# Substitutions in a nanobody designed against elongation factor 1-beta

The target is elongation factor 1-beta from the TACK group.

Target sequence: MKDLSVIIMGKMVIRYKIFPIDININLQTIYDEIKQKLAGLAEVGQFKTEPIAFGLSALILDIRVDDNVDIDSIESTIKESKNVSELEVIASTKV

Starting nanobody (VHH), numbered sequentially along the chain: QVQLQESGGGLVQPGGSLRLSCAASGTDSSTDNMGWYRQAPGKERELVASIFSFLSPDYAESVEGRFTISRDNVKNTLYLQMNSLKPEDTAMYYCRDFDSGSWGQGTQVTVSS

Modelled complex:
């Protein structure tokens, strides 16, 4: 009997809040950089921002990954951007 | 608290179509991220389709190309259009709000000759 079992991997959806280092930073630029760096590792959602205060907005980033992907690698990749000051996990959901 | 009510299930012949609805009500918490699951007798509940506001819809391999998830933001209602139904699609169908973790009570779909 041929074993046709494919490990059916679940996925996670993680919502990050990403703060720029400066209110003058274009959040679209951060988004585009992250999307490029995560290509092949995770699905990056559409561009979304959230006003915080005092003219500052945060990038809201939804990521969909297979369960076997190392989340620390995703977060390290996001933190590699020189324009990112802080990263928060708002939610994570196993789908 | 989010409350979910499924409807639209029923008995249909193979090859037929059904559209399931899930009406969401409750507090002002977001219901942007929702999914459809199904559970056949003796099996675990499995994801059928999911929609997240800023991600592409995702489908189980067994239903891709036949089912379409969609959402009406004005009515706060999630839909599952099910085409080319097969006997193996027979199950109780549940909607889930991912943000609150709430489940609906389910609607039965039976595909039989």
């Amino acid at each position: 009997m041929k074993d046709l079992s494919v490990i059916i991997m679940g996925k996670m959806v993680i919502r990050y809040k990403i703060f720029p280092i400066d209110i003058n930073i274009n959040l679209q630029t951060i988004y585009d950089e992250i999307k490029q760096k995560l290509a092949g590792l995770a699905e990056v959602g559409q561009f979304k921002t959230e006003p915080i205060a005092f003219g500052l907005s945060a990038l809201i980033l939804d990521i969909r990954v297979d369960d076997n992907v190392d989340i620390d690698s995703i977060e390290s990749t996001i933190k590699e951007s020189k324009n990112v000051s802080e990263l928060e996990v708002i939610a994570s959901t196993k789908v | 608290q989010v409350q979910l009510q499924e409807s639209g299930g029923g008995l249909v012949q193979p090859g037929g179509s059904l559209r399931l609805s899930c009406a969401a009500s409750g507090t002002d918490s977001s219901t942007d991220n929702m999914g459809w699951y199904r559970q056949a007798p003796g099996k675990e509940r499995e994801l059928v389709a999911s929609i997240f506001s800023f991600l592409s819809p995702d489908y189980a391999e067994s239903v891709e190309g036949r089912f379409t998830i969609s959402r009406d933001n004005v009515k706060n209602t999630l839909y599952l259009q099910m085409n080319s139904l097969k006997p193996e699609d027979t199950a109780m169908y549940y909607c889930r709000d991912f943000d609150s973790g709430s489940w609906g009570q389910g609607t039965q779909v039976t595909v039989s000759s």

All structures and effects on binding described here are computed estimates, and none has been tested by experiment.

## Arg96Gly

Binder Arg96, in CDR3, lies at the edge of the interface and only grazes target Thr93 and Lys94. Its replacement with glycine is predicted to be strongly deleterious, and the variant cannot be placed on the target with confidence. Such marginal contacts do not explain so large an effect, although glycine may loosen CDR3 in this particular background. The starting design remains the parent.

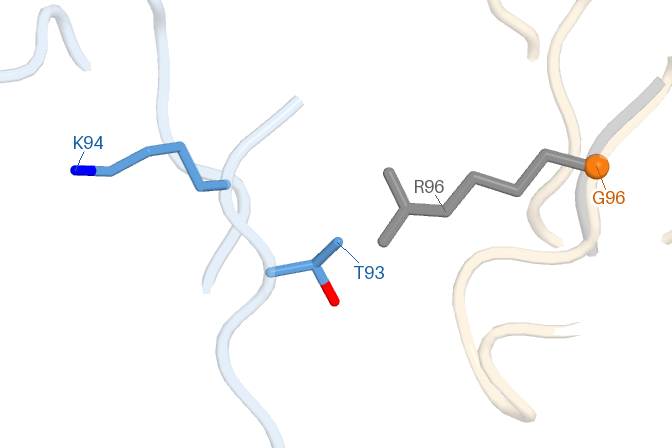
Arg96Gly is overlaid on the parent's pose near target Thr93 and Lys94, with the old side chain in gray, the new residue in orange and target residues in blue. These views use one predicted model apiece and draw its polar contacts as dashes; a bond that most other predictions lack is treated as absent in the text.

## Phe52Tyr

In CDR2, binder Phe52 rests against target Val13 and the C-terminal Val95. With tyrosine here, predicted affinity is much lower, and no reliable binding mode emerges. The only chemical difference is a hydroxyl at the tip of the ring, which may be costly to bury beside two valines that offer no side-chain hydrogen bonds. Phe52 is retained.

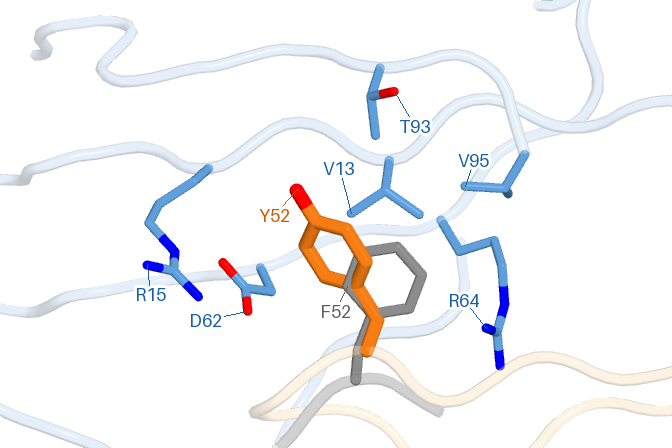
Phe52Tyr is shown with target Val13, Arg15, Asp62, Arg64, Thr93 and Val95.

## Arg96Lys

Lysine preserves the positive charge of binder Arg96, which brushes target Thr93 and Lys94, but removes its guanidinium group. The substitution is predicted to be neutral. Lys96 forms no persistent contact with the target, suggesting that the light contacts of arginine contribute little. The parent is unchanged.

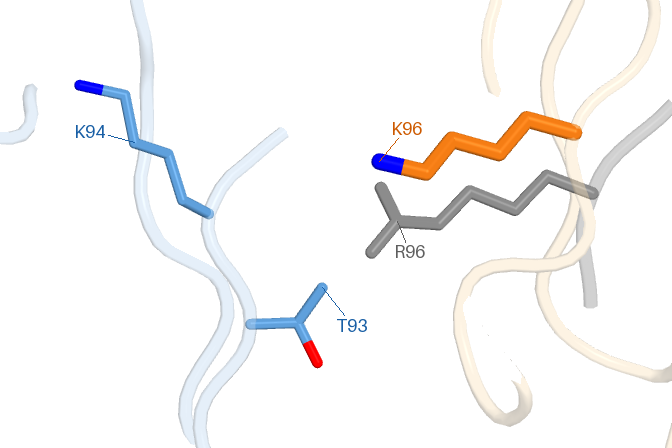
Arg96Lys is shown beside target Thr93 and Lys94.

## Thr31Ile

Binder Thr31 sits in CDR1 and has no lasting contact with the target. Exchanging it for isoleucine leaves predicted affinity about the same. Ile31 also stays clear of the target, so its extra nonpolar surface presumably has nothing to cover there. Threonine is kept.

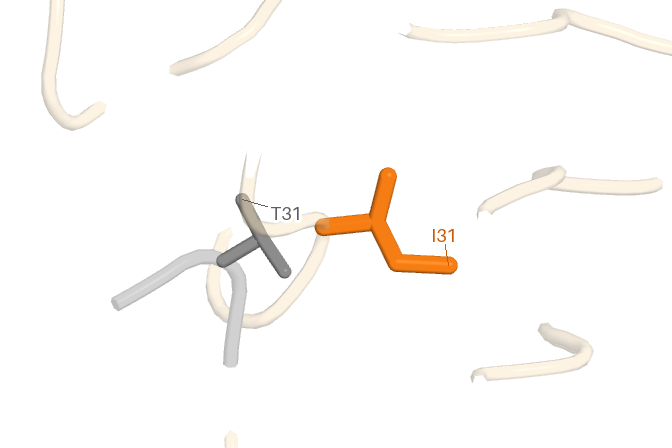
Thr31Ile is shown with no target residue near enough to be drawn.

## Phe54Tyr

Binder Phe54, in CDR2, forms a backbone-to-backbone hydrogen bond with target loop residue Gln46 and lies against Gln46 and Lys48. The tyrosine variant outperforms the parent in silico.

Tyr54 keeps the backbone bond and the Lys48 contact, and its packing shifts from Gln46 to target Arg15 and Asp62. These charged surroundings may accommodate a hydroxylated ring better than a plain one, although no hydrogen bond from the hydroxyl is evident. This variant becomes the parent.

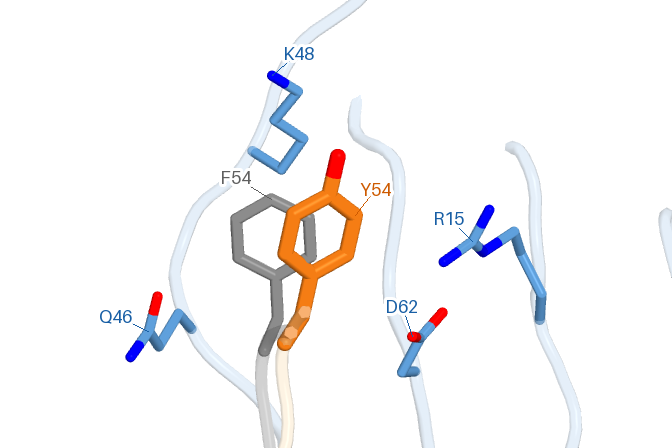
Phe54Tyr is shown with target Arg15, Gln46, Lys48 and Asp62.

## Tyr54Lys

This substitution puts a flexible, cationic side chain in place of binder Tyr54, which contacts target Arg15, Lys48 and Asp62 and bonds to the Gln46 backbone. It is strongly disfavored by the calculation, which yields no dependable arrangement of the complex. Although target Asp62 is a potential partner for lysine, repulsion from Arg15 and Lys48 and the loss of compact nonpolar bulk probably outweigh any attraction. Tyr54 stays in the parent.

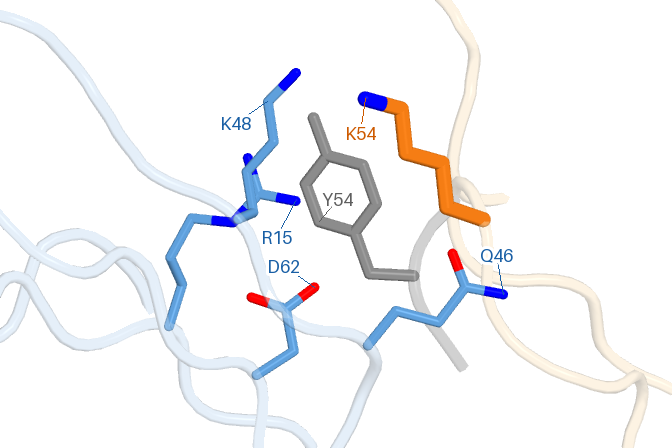
Tyr54Lys is overlaid on the parent's pose, with target Arg15, Gln46, Lys48 and Asp62.

## Arg96Glu

In the current parent, binder Arg96 donates a hydrogen bond to the backbone of target Lys94. Reversing its charge with glutamate is predicted to be highly deleterious, and the position of the nanobody becomes uncertain.

Glutamate cannot donate this bond, but the tolerance of lysine without any stable contact suggests that more is involved. A negative charge may be unwelcome near the target's C-terminus, or may disturb CDR3, where the next residue is binder Asp97. Arginine is retained.

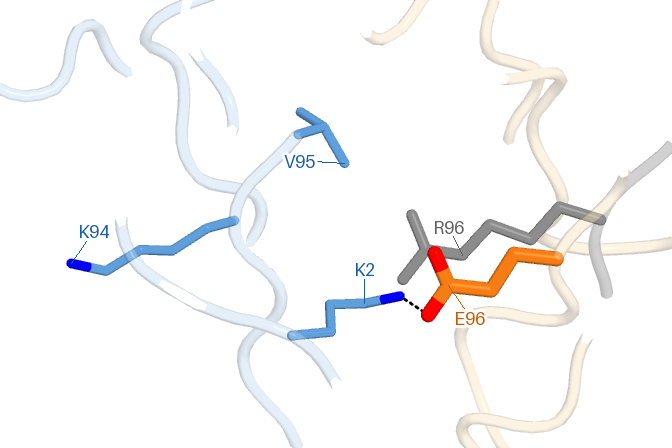
Arg96Glu is shown with target Lys2, Lys94 and Val95.

## Phe52Met

Methionine offers a flexible, nonpolar alternative to the ring of binder Phe52, which covers target Val13 and Val95. The variant underperforms by a wide margin in silico and has no well-defined bound orientation. Hydrophobicity alone therefore seems insufficient, and a broad, rigid face may be needed to span the two valines. The substitution is not carried forward.

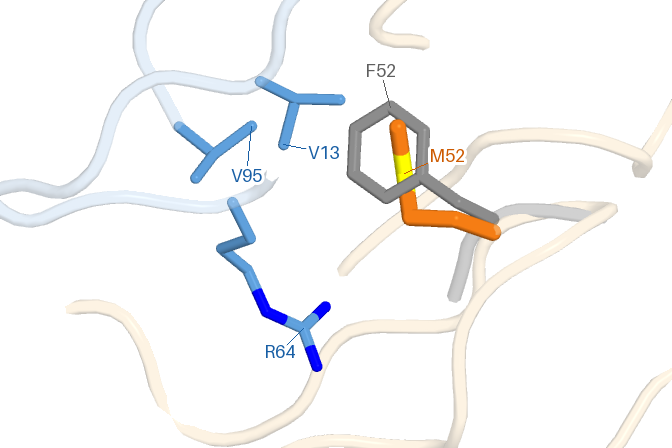
Phe52Met is shown with target Val13, Arg64 and Val95.

## Tyr54Leu

Here a branched aliphatic side chain replaces binder Tyr54, with its contacts to target Arg15, Lys48 and Asp62 and its backbone bond to Gln46. Predicted affinity is higher.

Leu54 preserves the backbone bond and nestles against target Gln46, Ile60, Leu61 and Asp62, no longer engaging Arg15 or Lys48. Nearby, binder Ser53 gains a hydrogen bond to target Arg15, while binder Leu55 loses contact with target Gly45. The smaller side chain plausibly fits closer to the target strand and leaves Arg15 available to a polar partner. Leu54 is adopted into the parent.

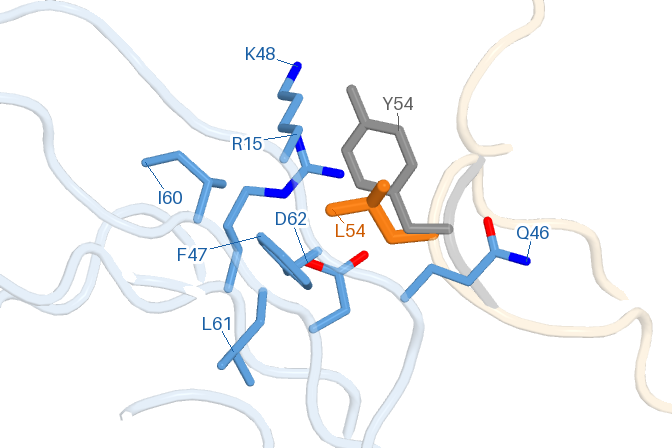
Tyr54Leu is shown with target Arg15, Gln46, Phe47, Lys48, Ile60, Leu61 and Asp62.

## Phe52Trp

Tryptophan enlarges the aromatic surface at binder position 52, where phenylalanine contacts target Val13 and Val95. The substitution is predicted to be beneficial.

Trp52 engages the same two valines. Binder Leu55 regains its contact with target Gly45 and binder Leu54 loses its contact with target Ile60, which suggests a small resettling of CDR2. The indole probably covers the valines more fully, supplying the rigid face that methionine lacks without the projecting hydroxyl of tyrosine. The parent now carries Trp52 and Leu54.

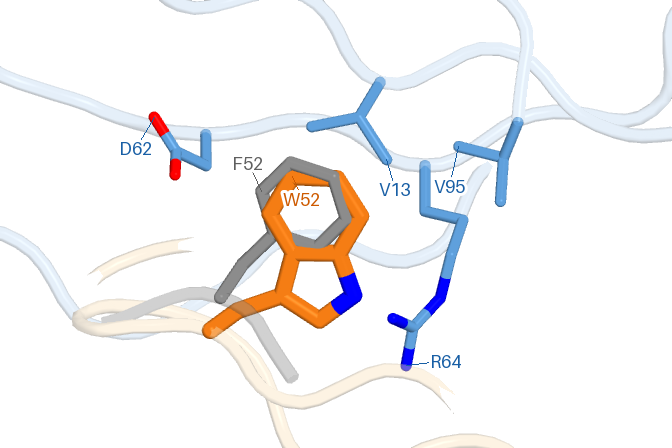
Phe52Trp is shown with target Val13, Asp62, Arg64 and Val95.

## Ser53Glu

Binder Ser53, between those two CDR2 residues, makes a hydrogen bond to target Arg15. Glutamate at this position is favored by the calculation. Glu53 forms salt bridges with both Arg15 and Lys48, which lie on target strands. Its length and negative charge appear well matched to this basic pair, as a neutral hydrogen bond gives way to two ionic interactions. Glu53 joins Trp52 and Leu54 in the parent.

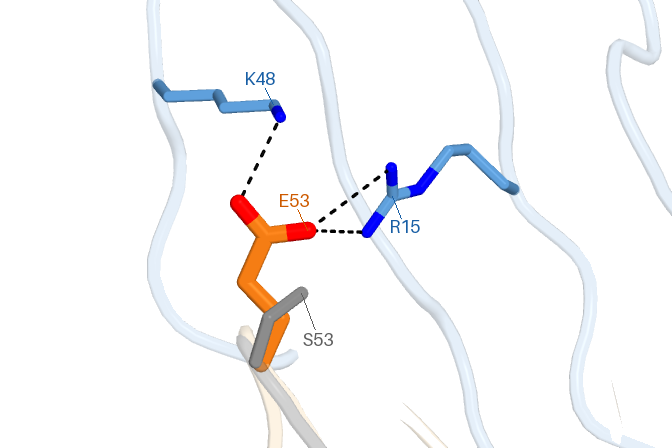
Ser53Glu is shown with target Arg15 and Lys48.

## Asp58Glu

Binder Asp58, further along CDR2, forms a salt bridge with target Lys11 and leans against target Arg64. Lengthening it to glutamate has no appreciable effect on predicted affinity.

Glu58 lies against both basic residues and forms a salt bridge with each. The additional bridge may be offset by the cost of ordering and desolvating a longer side chain, so an extra contact need not raise predicted affinity. Asp58 is kept.

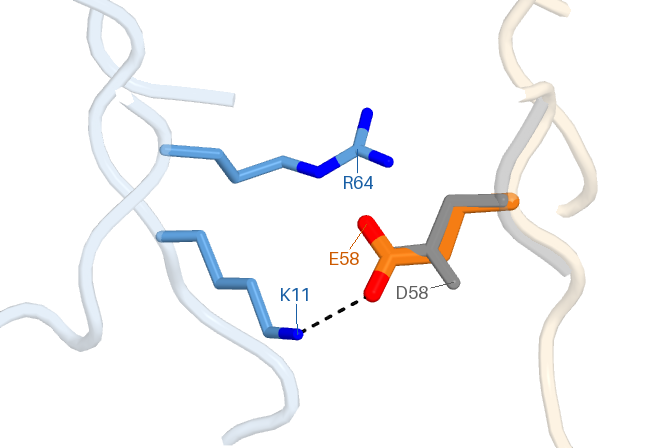
Asp58Glu is shown with target Lys11 and Arg64.

## Pro57Asp

Binder Pro57, also in CDR2, makes only glancing contact with target Arg64. The calculation is indifferent to its replacement with aspartate. Asp57 remains just as peripheral and forms no salt bridge with Arg64, so the new charge is probably too poorly placed to matter. The parent retains proline.

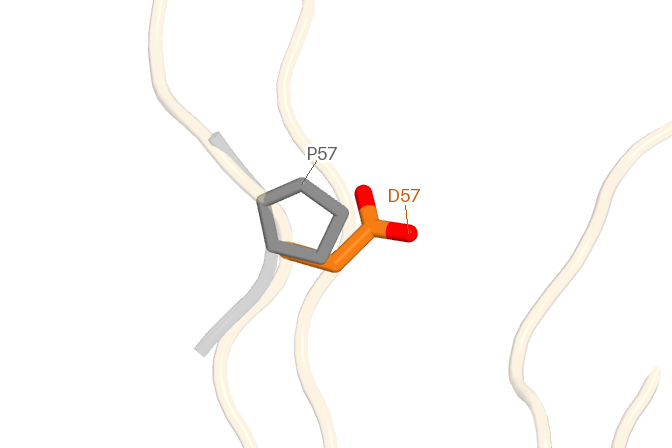
Pro57Asp is shown without target residues, as none is close enough to be drawn.

## Leu54Phe

This variant restores the starting residue at binder position 54, where leucine now contacts target Gln46 and Asp62 and bonds to the Gln46 backbone. It underperforms the parent in silico.

Phe54 keeps the backbone bond but lies against target Arg15, Gln46 and Lys48. Binder Ser56 gains a hydrogen bond involving backbone with target Glu43, whereas binder Glu53 loses its salt bridge to target Lys48. The ring likely competes with Glu53 for the basic pair, which leucine leaves free. Leu54 is retained.

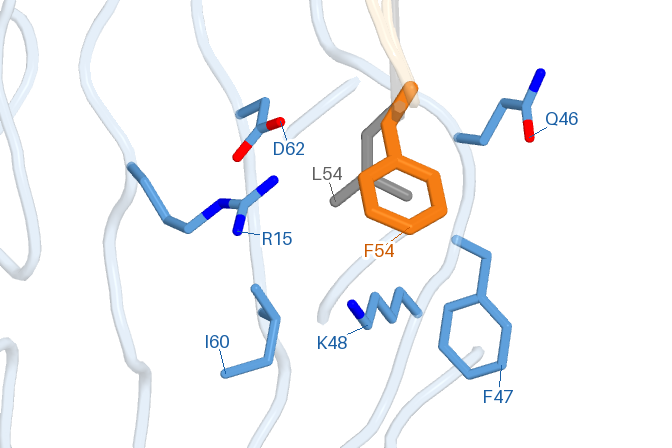
Leu54Phe is shown with target Arg15, Gln46, Phe47, Lys48, Ile60 and Asp62.

## Glu53Asp

Aspartate shortens binder Glu53 by one methylene while conserving the charge that pairs with target Arg15 and Lys48. The change is predicted to be deleterious. Both salt bridges persist, but the Asp53 carboxylate now sits close to target Asp62. Repulsion between these like charges is a probable cause, and the longer glutamate, which appears to avoid it, stays in the parent.

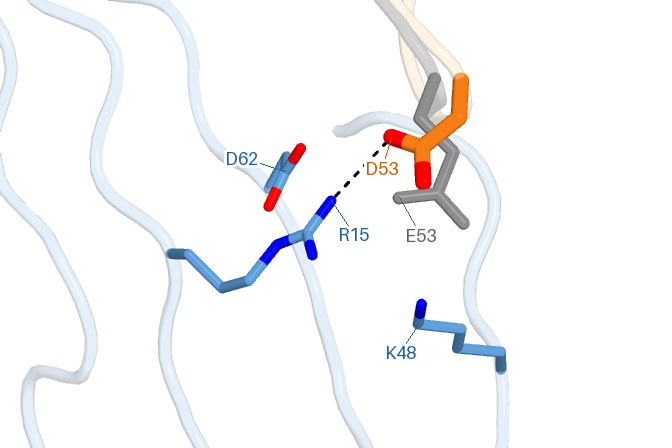
Glu53Asp is shown with target Arg15, Lys48 and Asp62.

## Arg96Gly with Trp52, Glu53 and Leu54

Glycine again replaces binder Arg96, this time in a parent with three CDR2 substitutions, where the arginine hydrogen-bonds to the backbone of target Lys94. In this setting the substitution is predicted to be neutral.

Gly96 has no sustained target contact, and binder Asp58 no longer rests against target Arg64. New contacts arise between the binder framework and the target's N-terminal segment: binder Tyr37 meets target Val6, binder Glu44 meets target Ile7, and binder Arg45 forms a backbone-to-backbone hydrogen bond with that isoleucine.

These contacts may compensate for the loss, or the remodeled CDR2 may hold the complex well enough to make Arg96 dispensable. The contrast with the same substitution in the starting design shows that a predicted effect can depend on its background. The parent keeps Arg96.

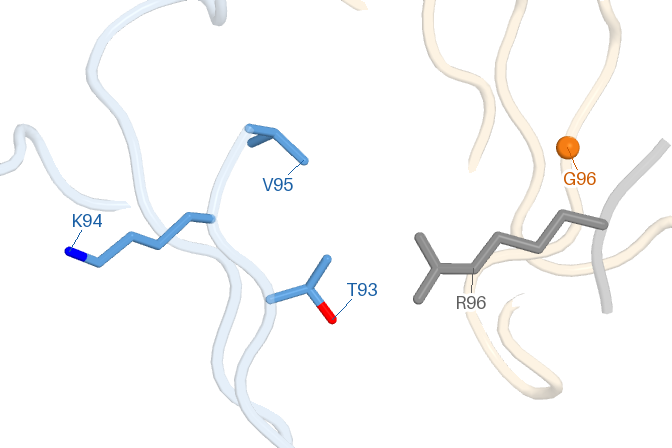
Arg96Gly is shown with target Thr93, Lys94 and Val95.

## Glu53Ala

Alanine removes the carboxylate through which binder Glu53 bridges target Arg15 and Lys48. Predicted affinity is lower. Ala53 makes no consistent contact with the target, supporting the inference that the salt bridges contribute to the modeled interaction. The variant is set aside.

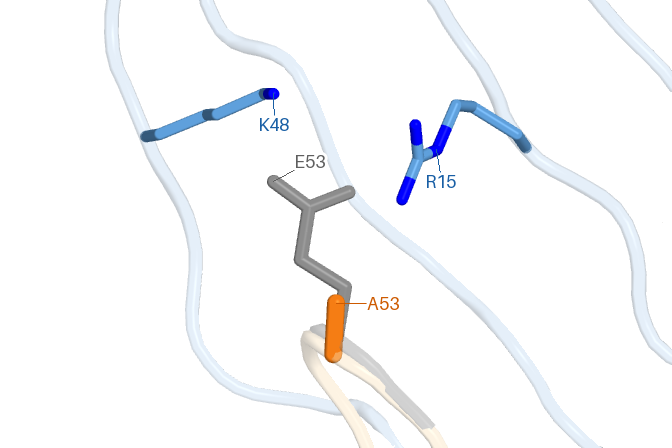
Glu53Ala is shown with target Arg15 and Lys48.

## Glu53Ile

Isoleucine puts branched, nonpolar bulk where binder Glu53 pairs with target Arg15 and Lys48. The calculation disfavors this variant. Ile53 loses both salt bridges and merely skims target Gln46, so hydrophobic surface seems a poor substitute for charge here. The parent is unchanged.

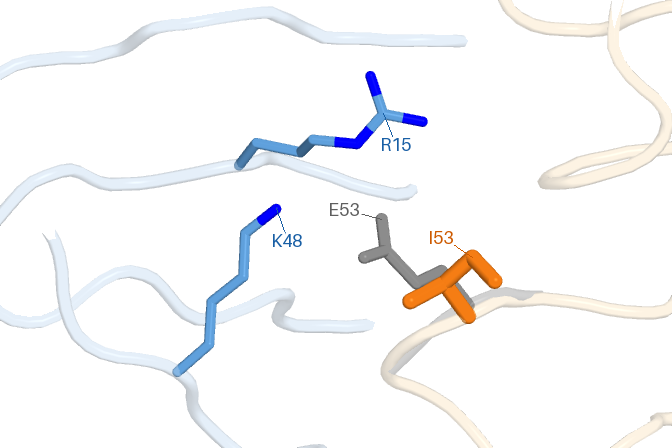
Glu53Ile is shown with target Arg15 and Lys48.

## Glu53Trp

A large indole replaces the acidic side chain of binder Glu53, the partner of target Arg15 and Lys48. The variant falls far below the parent in predicted affinity.

Trp53 lies against both basic residues but cannot balance their charge. Because the penalty is large, unlike those for alanine and isoleucine, its bulk may also hinder the fit of neighboring CDR2 residues. Glu53 is retained.

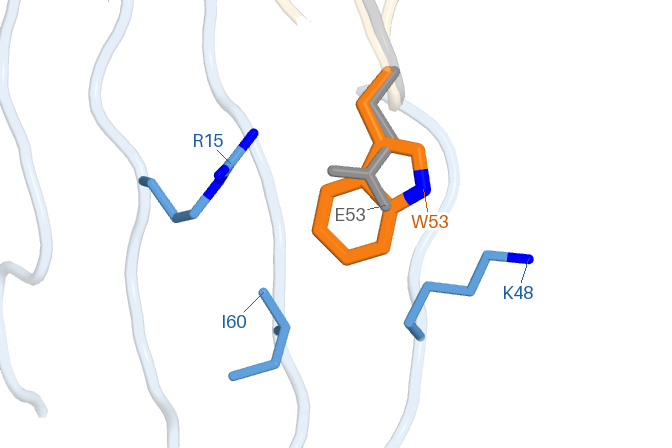
Glu53Trp is shown with target Arg15, Lys48 and Ile60.

## Final design

The best design overall differs from the starting nanobody by Phe52Trp, Ser53Glu and Phe54Leu, the last reached by way of tyrosine. Its predicted affinity is much higher than that of the starting design, and its interface is modeled with confidence.

Final sequence: QVQLQESGGGLVQPGGSLRLSCAASGTDSSTDNMGWYRQAPGKERELVASIWELLSPDYAESVEGRFTISRDNVKNTLYLQMNSLKPEDTAMYYCRDFDSGSWGQGTQVTVSS

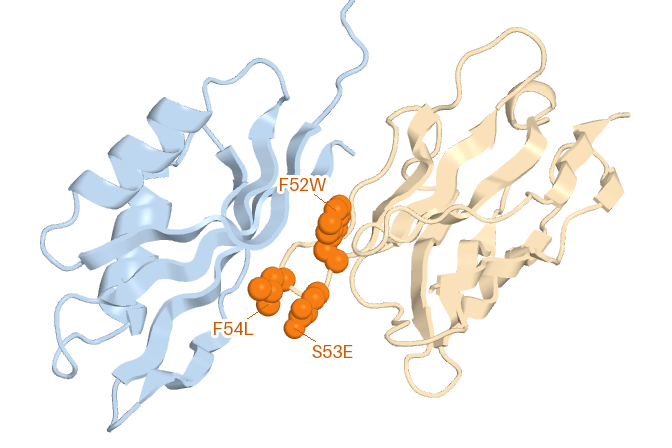
The final complex is shown with the target in pale blue, the binder in pale orange and the side chains that differ from the start as orange spheres.

## What the predictions favor for this target

CDR2 carries most of the modeled interface. At binder position 52, the predictions favor a broad aromatic side chain over target Val13 and Val95, with tryptophan preferred to phenylalanine. At position 53 they favor glutamate, which reaches target Arg15 and Lys48 while avoiding Asp62. At position 54 they favor leucine, which fits against target Gln46 and Asp62, maintains the backbone bond to Gln46 and leaves the basic pair to Glu53.

Position 58 accepts either aspartate or glutamate opposite target Lys11 and Arg64. Binder Leu55 contacts target Val13, Glu43, Gly45, Asp62 and Arg64, and binder Ser56 hydrogen-bonds to target Glu43 and Arg64. Framework Leu47 and CDR3 Phe98 of the binder flank target Val95, with Phe98 also reaching Thr93. Positions 47, 55, 56 and 98 are not varied here, so their preferences are unknown.

The predictions argue against tyrosine or methionine at position 52, aspartate or nonpolar residues at 53, and lysine or a return to phenylalanine at 54. At position 96, arginine and lysine are comparable, glutamate is strongly disfavored, and glycine is tolerated only in the later background. The peripheral substitutions Thr31Ile and Pro57Asp offer no predicted gain.